Student: The target is methylated-DNA--protein-cysteine methyltransferase, a DNA repair enzyme from Halomonas. Its sequence is: MSHDTLDYYRPPDADALGLVLIRASAEGVTEIDFVDAETEPARPGPLTELAREQLAEYFAGSRRDFDLPLAPQGTDFQRRVWEALAGIPFGETRNYAELAEQLGSKGGQRAVGAANGRNPIAIVVPCHRVIGSDGRMTGYAGGIGRKRWLLAFEAGEVPMLLG

The starting binder is a nanobody: QLQLQESGPGLVKPSETLSLTCTVSGGFVSNIFYLYGWIRQPPGKGLEWIGDISYSGSTNYNPSLENRVTISVDTSKNQFSLKLSSVTAADTAVYYCARGHVSSRGDPGKAVRGQGTLVTVSS

Modelled complex:
């Protein structure tokens, strides 16, 4: 019953990405989500501060992998999918069929896609790195514009943001 | 900075269970990007991967050892452990706890290792 913490992070390109909400429990970060406004007062804690720091490093280009304890709620299958996403390197993509095969579920790309779309921890669990086999951008909870931006950023196609 | 510290008995009798704990600092066992596990080096031989455990709780054990190996995690203490049952003199080795990236699973040469602890199996 530790009190849940939350805080907000403002990415360098707020017009493209907007505001980010971070929630954590005693066990770890439970949610990273794109929001329109600070509608709930911040209740920061050590894990939300660590997440803010690592997100800032990610957007500054000095961090590609996150070192955060994560505690997203989900089925065993969903968590296995999210774990597989973490194996997709910064700047790379995979399609749903490739992920399904990696998970030992050849032909299960529809179920993988559903689990990918239910990722509660945006950016850190890199569901934006999964695309359709023809390169189509589908199934991103934060919207296709944000997915496109994150992929372009990771590909080095977005100028380094100053300060 | 990441530190991995092995602890446990250095002497184990044949047929008993070898039990080691790794305490992690400067990182988290509940991290989705990393696998935590164990590697050993028998005298005069190369590194042998024993197994690892993922964020989701999925274990991946060396097939030659899998019937005798259990790896588990205690997130509240930020620790993970090894139990190797029914040991013989062949299990004498330096044992290392290790962290690897999920993209490099099963490659002991790419893992970050602890300092290592010698475990001798002897009457």
């Amino acid at each position: 019953m530790s009190h849940d913490t939350l805080d907000y992070y403002r990415p360098p390109d707020a017009d493209a990405l907007g505001l980010v909400l971070i929630r954590a429990s005693a066990e770890g970060v439970t949610e990273i989500d794109f929001v329109d406004a600070e509608t709930e007062p911040a209740r920061p804690g050590p894990l939300t501060e660590l997440a803010r720091e690592q997100l800032a490093e990610y957007f500054a280009g000095s961090r590609r992998d996150f070192d955060l304890p994560l505690a997203p709620q989900g089925t065993d299958f969903q968590r296995r999918v999210w774990e597989a996403l973490a194996g997709i390197p910064f700047g790379e993509t995979r399609n749903y069929a490739e992920l399904a095969e990696q998970l030992g579920s050849k032909g299960g790309q529809r179920a993988v896609g559903a689990a990918n779309g239910r990722n509660p921890i945006a950016i850190v669990v890199p569901c934006h790195r999964v695309i359709g086999s023809d390169g189509r951008m589908t199934g991103y909870a934060g919207g296709i514009g944000r997915k496109r931006w994150l992929l372009a950023f990771e590909a080095g196609e977005v100028p380094m943001l100053l300060g | 900075q990441l530190q991995l510290q092995e602890s446990g008995p250095g002497l184990v009798k044949p047929s008993e269970t070898l039990s080691l704990t790794c305490t992690v600092s400067g990182g988290f066992v509940s991290n989705i990007f990393y696998l935590y596990g164990w590697i050993r080096q028998p005298p005069g031989k190369g590194l042998e991967w024993i197994g690892d455990i993922s964020y989701s709780g999925s274990t991946n054990y060396n097939p030659s050892l899998e019937n005798r190996v259990t790896i588990s995690v205690d997130t509240s203490k930020n620790q993970f452990s090894l139990k190797l049952s029914s040991v013989t003199a062949a299990d004498t080795a330096v044992y290392y706890c290790a962290r690897g990236h999920v993209s490099s699973r099963g490659d002991p040469g790419k893992a970050v290792r602890g300092q290592g602890t010698l475990v001798t199996v002897s009457s």

Where do they meet?

Tutor: Mainly along the target's loop from Asp65 to Pro72, a helix bearing Glu83 and Ala86, and another loop around Val124. Numbering is sequential along each chain, with no antibody scheme. Nothing here is measured; structures and outcomes alike are predicted. Each mutant is compared with the template, the best design so far.

Student: The binder's Asn31 hydrogen-bonds to the target's Asp67, and Phe33, also in CDR1, rests against Phe66, Ala86 and Val124. How do Asn31Lys and Phe33Trp together affect the bound state?

Tutor: It is predicted to be greatly destabilised, and no reliable pose emerges. The larger side chains may crowd the interface, but neither can be singled out.

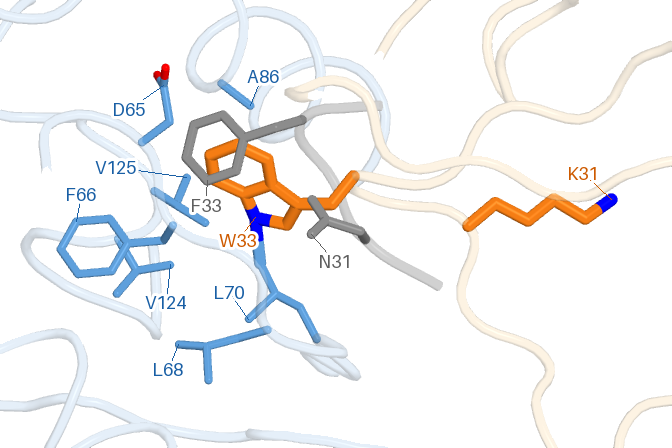
Asn31Lys and Phe33Trp near the target's Phe66, Ala86 and Val124, with old side chains gray, new ones orange and target residues blue. These views use one predicted model apiece and draw its polar contacts as dashes; the text follows the consensus of the predictions, so the two can differ.

Student: Ser30 in CDR1 shares a backbone hydrogen bond with the target's Leu70. Is Ser30Tyr enhancing, neutral or detrimental for affinity?

Tutor: Detrimental, by prediction, and the binder's placement becomes uncertain. A bulky ring may not fit where the backbones approach so closely.

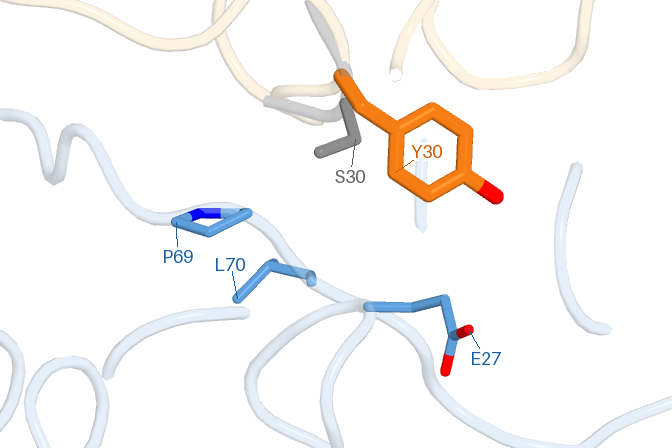
Ser30Tyr beside the target's Pro69 and Leu70.

Student: In CDR3, Arg99 grazes the target's Asp67 and Val102 leans on Ala86. Does Arg99Phe with Val102Glu raise binding?

Tutor: It doesn't; predicted binding falls sharply, with no dependable pose. Removing a positive charge and adding a negative one probably suits this acidic site poorly.

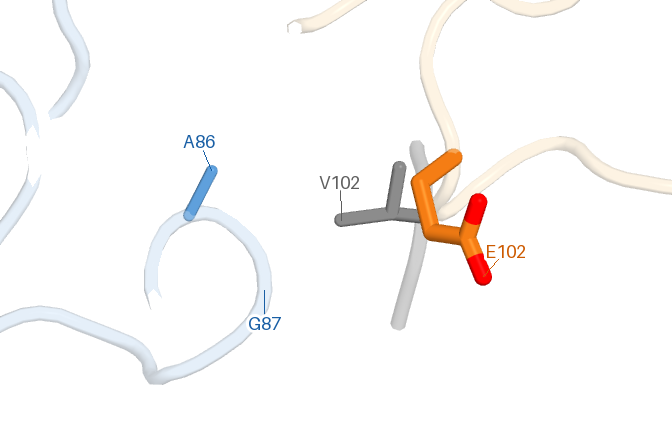
Val102Glu near the target's Ala86 and Gly87.

Student: Does Asn31Tyr, replacing the binder's hydrogen-bond partner for Asp67, do anything to binding at all?

Tutor: Yes, it is expected to weaken it greatly. No convincing complex forms, perhaps because this position has little room for a ring.

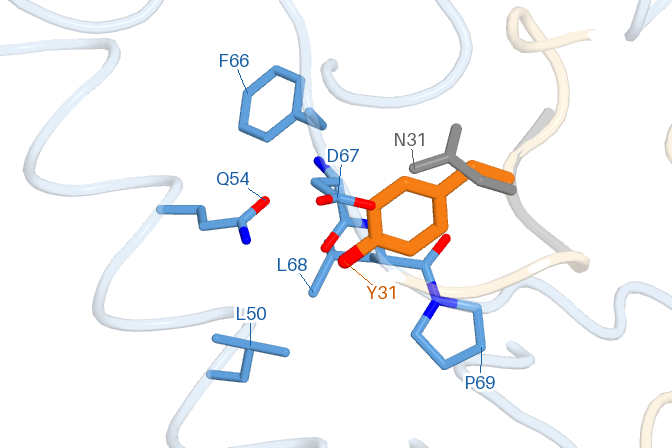
Asn31Tyr laid onto the template's pose, near the target's Phe66, Asp67 and Leu68.

Student: Tyr55 in CDR2 touches the target's Leu70 and Pro72 and hydrogen-bonds to Leu70's backbone, while the binder's Phe33 sits by Phe66. What do Phe33Met and Tyr55Asn do to the bound state?

Tutor: The modelled bound state is destabilised, and its geometry is unclear. Giving up both rings plausibly costs hydrophobic packing.

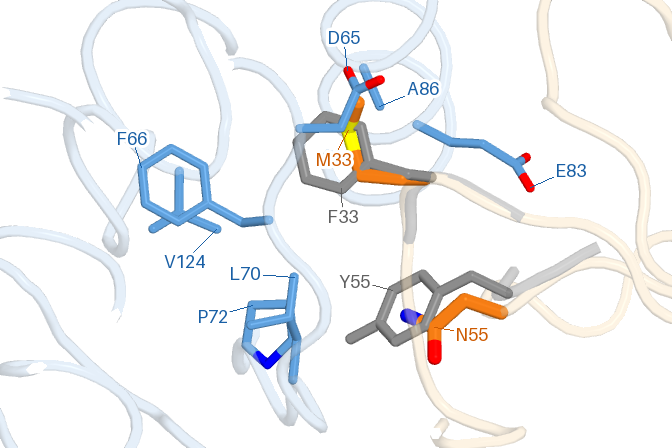
Phe33Met and Tyr55Asn with the target's Phe66, Leu70 and Pro72.

Student: Tyr55Phe removes the binder hydroxyl that bonds to Leu70's backbone. How would you classify its effect on affinity?

Tutor: Enhancing, in the prediction, so this mutant becomes the template. Phe55 still meets the target's Leu70 and Pro72, keeps a backbone hydrogen bond to Glu83, and now reaches Arg79. The ring's packing apparently matters more than the hydroxyl, which is costly to strip of water.

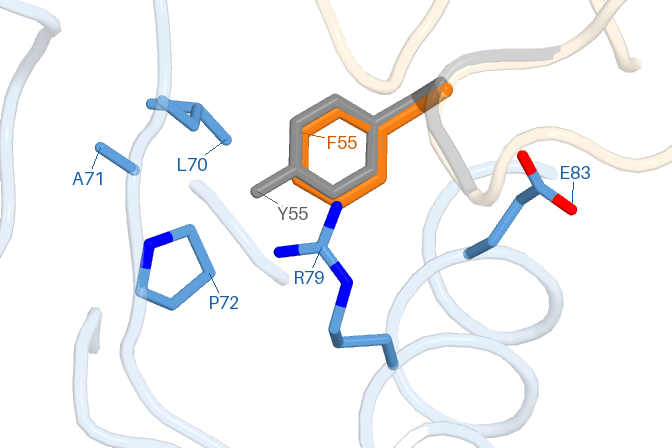
Tyr55Phe among the target's Leu70, Pro72, Arg79 and Glu83.

Student: Asn31Ser shortens the CDR1 side chain bonded to the target's Asp67. Does it raise binding?

Tutor: It is predicted to, and the change is carried forward. Ser31 only brushes Phe66, Asp67 and Leu68, but the binder's Ile32 gains contact with Val125, and its Phe33 with Asp65. A small residue may let the loop settle closer, consistent with the lysine and tyrosine mutants.

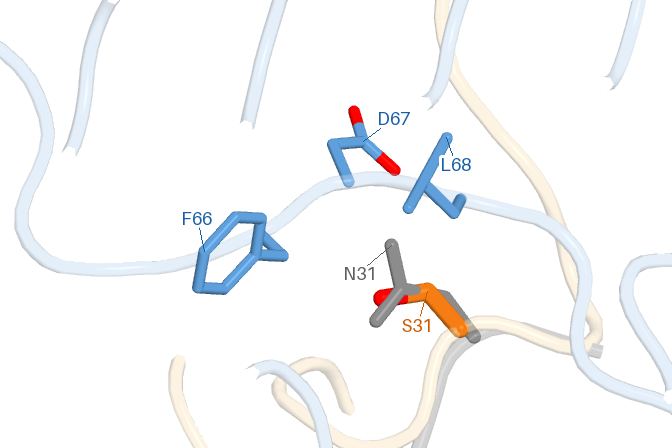
Asn31Ser beside the target's Phe66, Asp67 and Leu68.

Student: Gly27 in CDR1 lies just within reach of the target's Asp67. Does Gly27Asp do anything?

Tutor: Yes, it severely weakens computed binding and leaves the pose unresolved. Repulsion between the aspartates, or loss of glycine's flexibility, could be responsible.

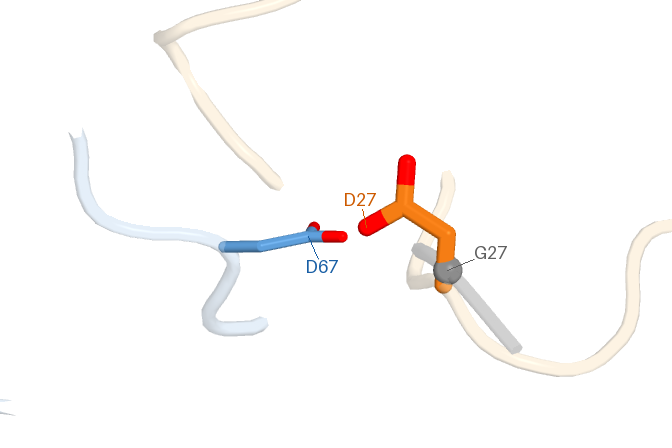
Gly27Asp laid onto the template's pose, near the target's Asp67.

Student: In the current template, CDR3's Arg99 forms a salt bridge with Asp67, and its His101 touches and hydrogen-bonds to Asp65. How does the bound state respond to Arg99Asn plus His101Lys?

Tutor: It is strongly destabilised in the prediction, with no trustworthy arrangement. Lysine's charge seemingly cannot replace those particular contacts with the target's aspartates.

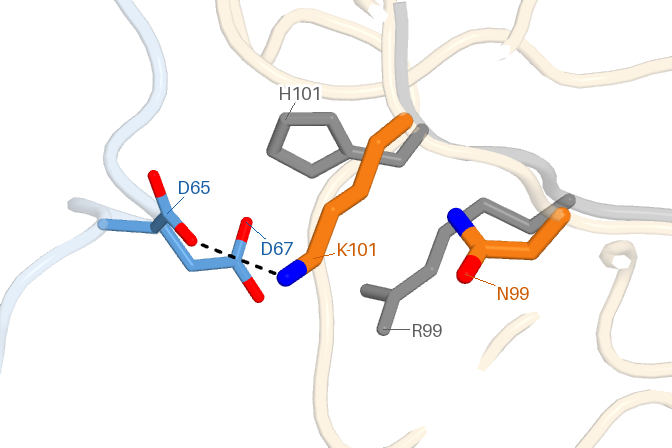
Arg99Asn and His101Lys with the target's Asp65 and Asp67.

Student: The binder's Val102 rests on Ala86. Is Val102Trp enhancing, neutral or detrimental?

Tutor: Detrimental to predicted affinity. Tryptophan lies against the target's Glu83 and Gly87 instead, and the binder's Ile32 loses Val125. Its bulk may disturb the neighbouring fit.

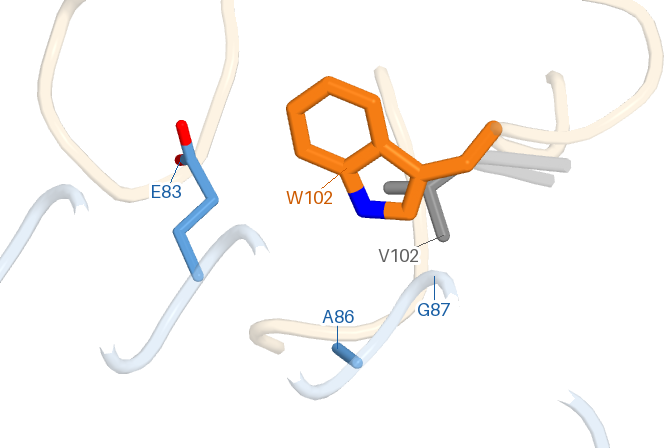
Val102Trp against the target's Glu83, Ala86 and Gly87.

Student: Phe28 in CDR1 nestles among the target's Leu50, Asp67, Leu68 and Pro69. Does Phe28Met raise binding?

Tutor: It doesn't; expected binding drops steeply, and the binder cannot be placed reliably. A flexible chain is probably a poor substitute for the flat ring.

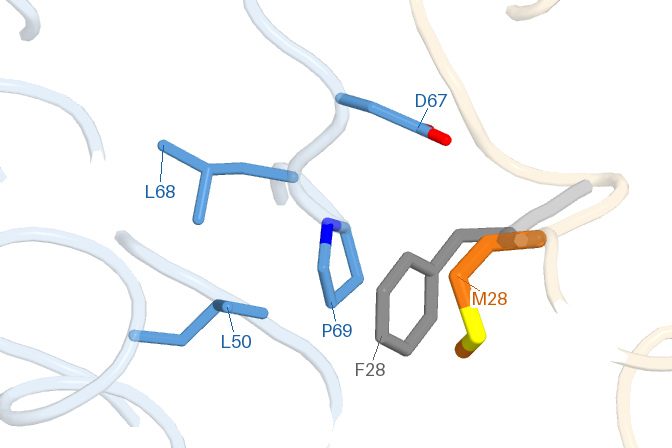
Phe28Met near the target's Leu50, Leu68 and Pro69.

Student: Does His101Tyr, at the CDR3 residue hydrogen-bonded to the target's Asp65, affect binding?

Tutor: Yes, predicted binding is much weaker. Tyrosine merely skims Asp65, without the hydrogen bond, and the binder's Ser30 loses contact with Pro69. The longer side chain likely misplaces its polar group.

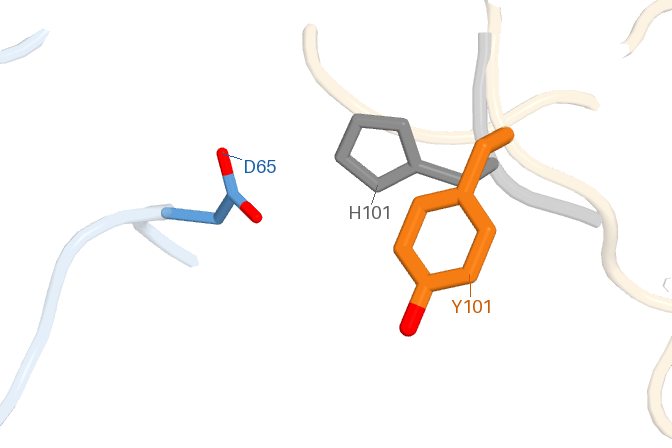
His101Tyr beside the target's Asp65.

Student: Arg99Asn alone removes the binder's salt bridge to Asp67. What is its impact on the bound state?

Tutor: A large predicted destabilisation, with no settled pose. Since His101 is retained, the arginine matters in its own right, presumably for its charge and reach.

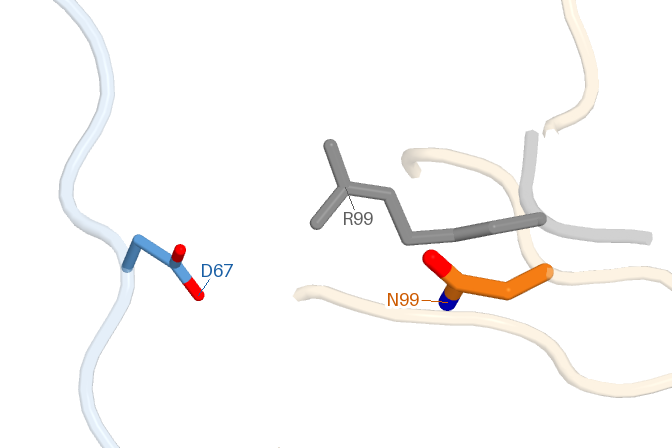
Arg99Asn near the target's Asp67.

Student: Ile32 in CDR1 contacts the target's Leu70, Trp82, Glu83, Ala86 and Val125. How would you classify Ile32Val?

Tutor: About neutral for modelled affinity, so the template stays. Valine loses Trp82 and Val125, and the binder's Ser30 loses Pro69, but the remaining packing against Leu70, Glu83 and Ala86 seems sufficient.

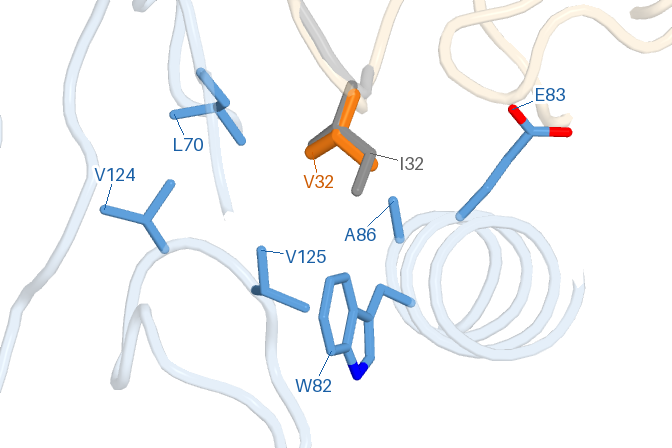
Ile32Val among the target's Leu70, Trp82, Ala86 and Val125.

Student: Phe28Tyr adds a hydroxyl to the binder's ring beside Leu50 and Pro69. Does it raise binding?

Tutor: It doesn't; predicted binding is essentially flat, and Phe28 stays. Tyrosine keeps the same partners, suggesting that the ring does the work.

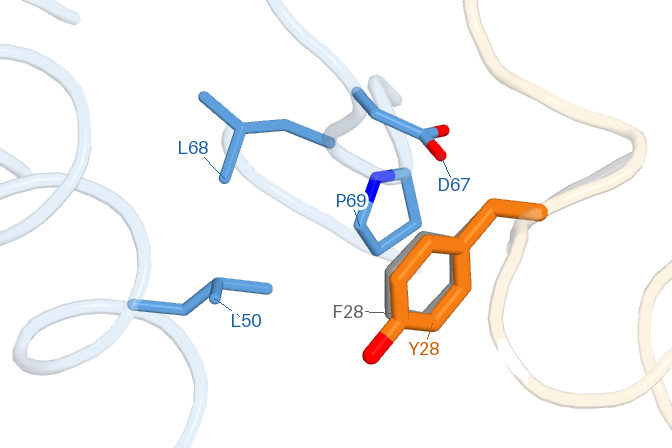
Phe28Tyr with the target's Leu50, Asp67, Leu68 and Pro69.

Student: Phe28Ile replaces that ring, and Phe33Met the one against the target's Asp65, Phe66 and Ala86. Does the pair do anything?

Tutor: Yes, it greatly weakens computed binding, and the pose shifts. Ile28 moves to the target's Glu27, and Met33 meets Phe66 and Leu70. The binder's Ile32 trades Ala86 for Pro72, and its Ser30 loses both Pro69 and the backbone bond to Leu70. New hydrogen bonds from the binder's Tyr34 to Asp67 and Leu68's backbone do not compensate. Together, the rings probably hold CDR1 in register.

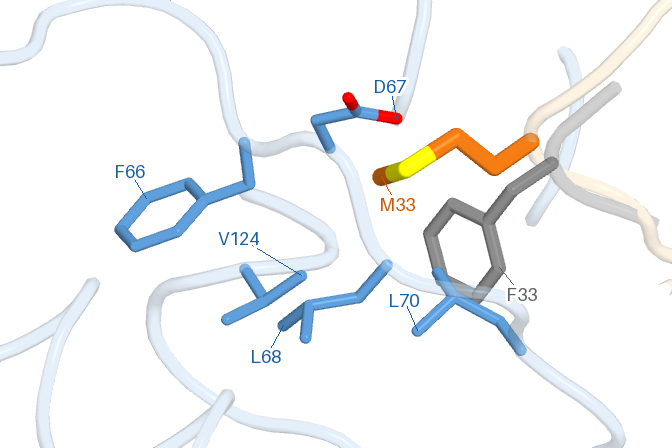
Phe33Met near the target's Phe66 and Leu70, with the old binder laid onto the new pose.

Student: In CDR1, Gly26 hardly contacts the target's Asp67, while Phe33 lies against Asp65, Phe66 and Ala86. How do Gly26Glu and Phe33Tyr affect the bound state?

Tutor: It is predicted to be stabilised, and both changes join the template. Tyr33 keeps that packing and adds a hydrogen bond to the backbone of the target's Val124, while Glu26 remains marginal to Asp67. The new bond is a plausible cause, though neither change appears alone.

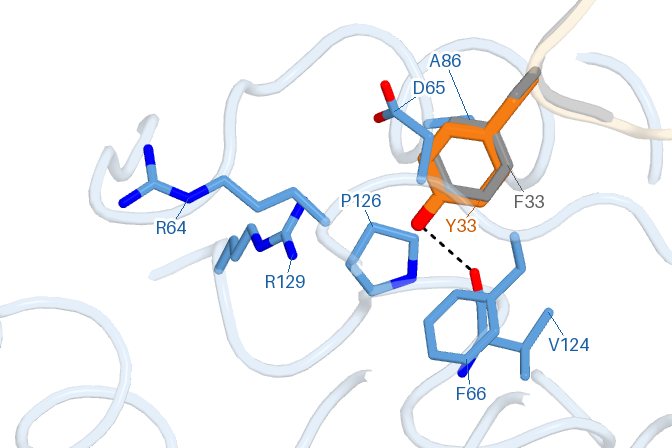
Phe33Tyr among the target's Asp65, Phe66, Ala86 and Val124.

Student: The binder's Phe28 still spans Leu50 and Asp67 to Pro69. Is Phe28Val enhancing, neutral or detrimental?

Tutor: Strongly detrimental, by prediction. Valine keeps the loop contacts but misses Leu50, while the binder's Ser56 and His101 lose packing against Glu83 and Asp65, respectively. It seems too short to seat the binder as a ring does.

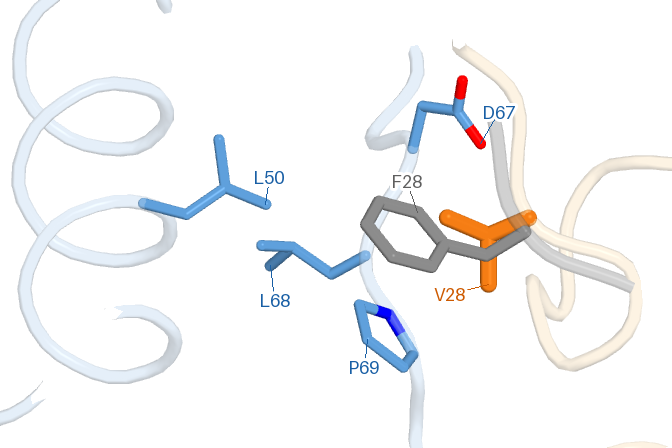
Phe28Val with the target's Leu50, Asp67, Leu68 and Pro69.

Student: Which design is best overall?

Tutor: The one carrying Gly26Glu, Asn31Ser, Phe33Tyr and Tyr55Phe, which ranks far above the start and has a confidently predicted interface: QLQLQESGPGLVKPSETLSLTCTVSEGFVSSIYYLYGWIRQPPGKGLEWIGDISFSGSTNYNPSLENRVTISVDTSKNQFSLKLSSVTAADTAVYYCARGHVSSRGDPGKAVRGQGTLVTVSS

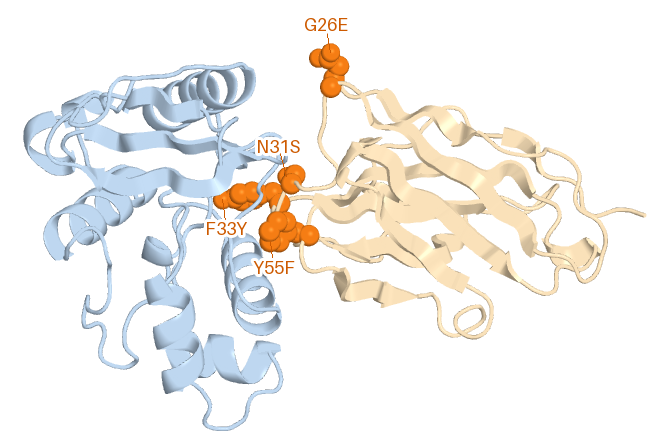
The final complex, with the target pale blue, the binder pale orange and side chains that differ from the start as orange spheres.

Student: What does this target want from a binder?

Tutor: In CDR1, the predictions favor phenylalanine or tyrosine at 28 against the target's Leu50 and Pro69, small residues at 30 and 31 around the backbone bond to Leu70, and isoleucine or valine at 32. At 33 they favor a ring against Phe66 and Ala86, with tyrosine also bonding to Val124.

In CDR2, they favor phenylalanine at 55 against Leu70, Pro72 and Arg79, while the unvaried Ser54 and Ser56 hydrogen-bond to the target's Glu83. In CDR3, they favor Arg99 and His101 facing Asp67 and Asp65, and valine over tryptophan at 102.

They argue against non-aromatic residues at 28, bulk at 30 or 31, aspartate at 27, and giving up either CDR3 partner of the target's aspartates.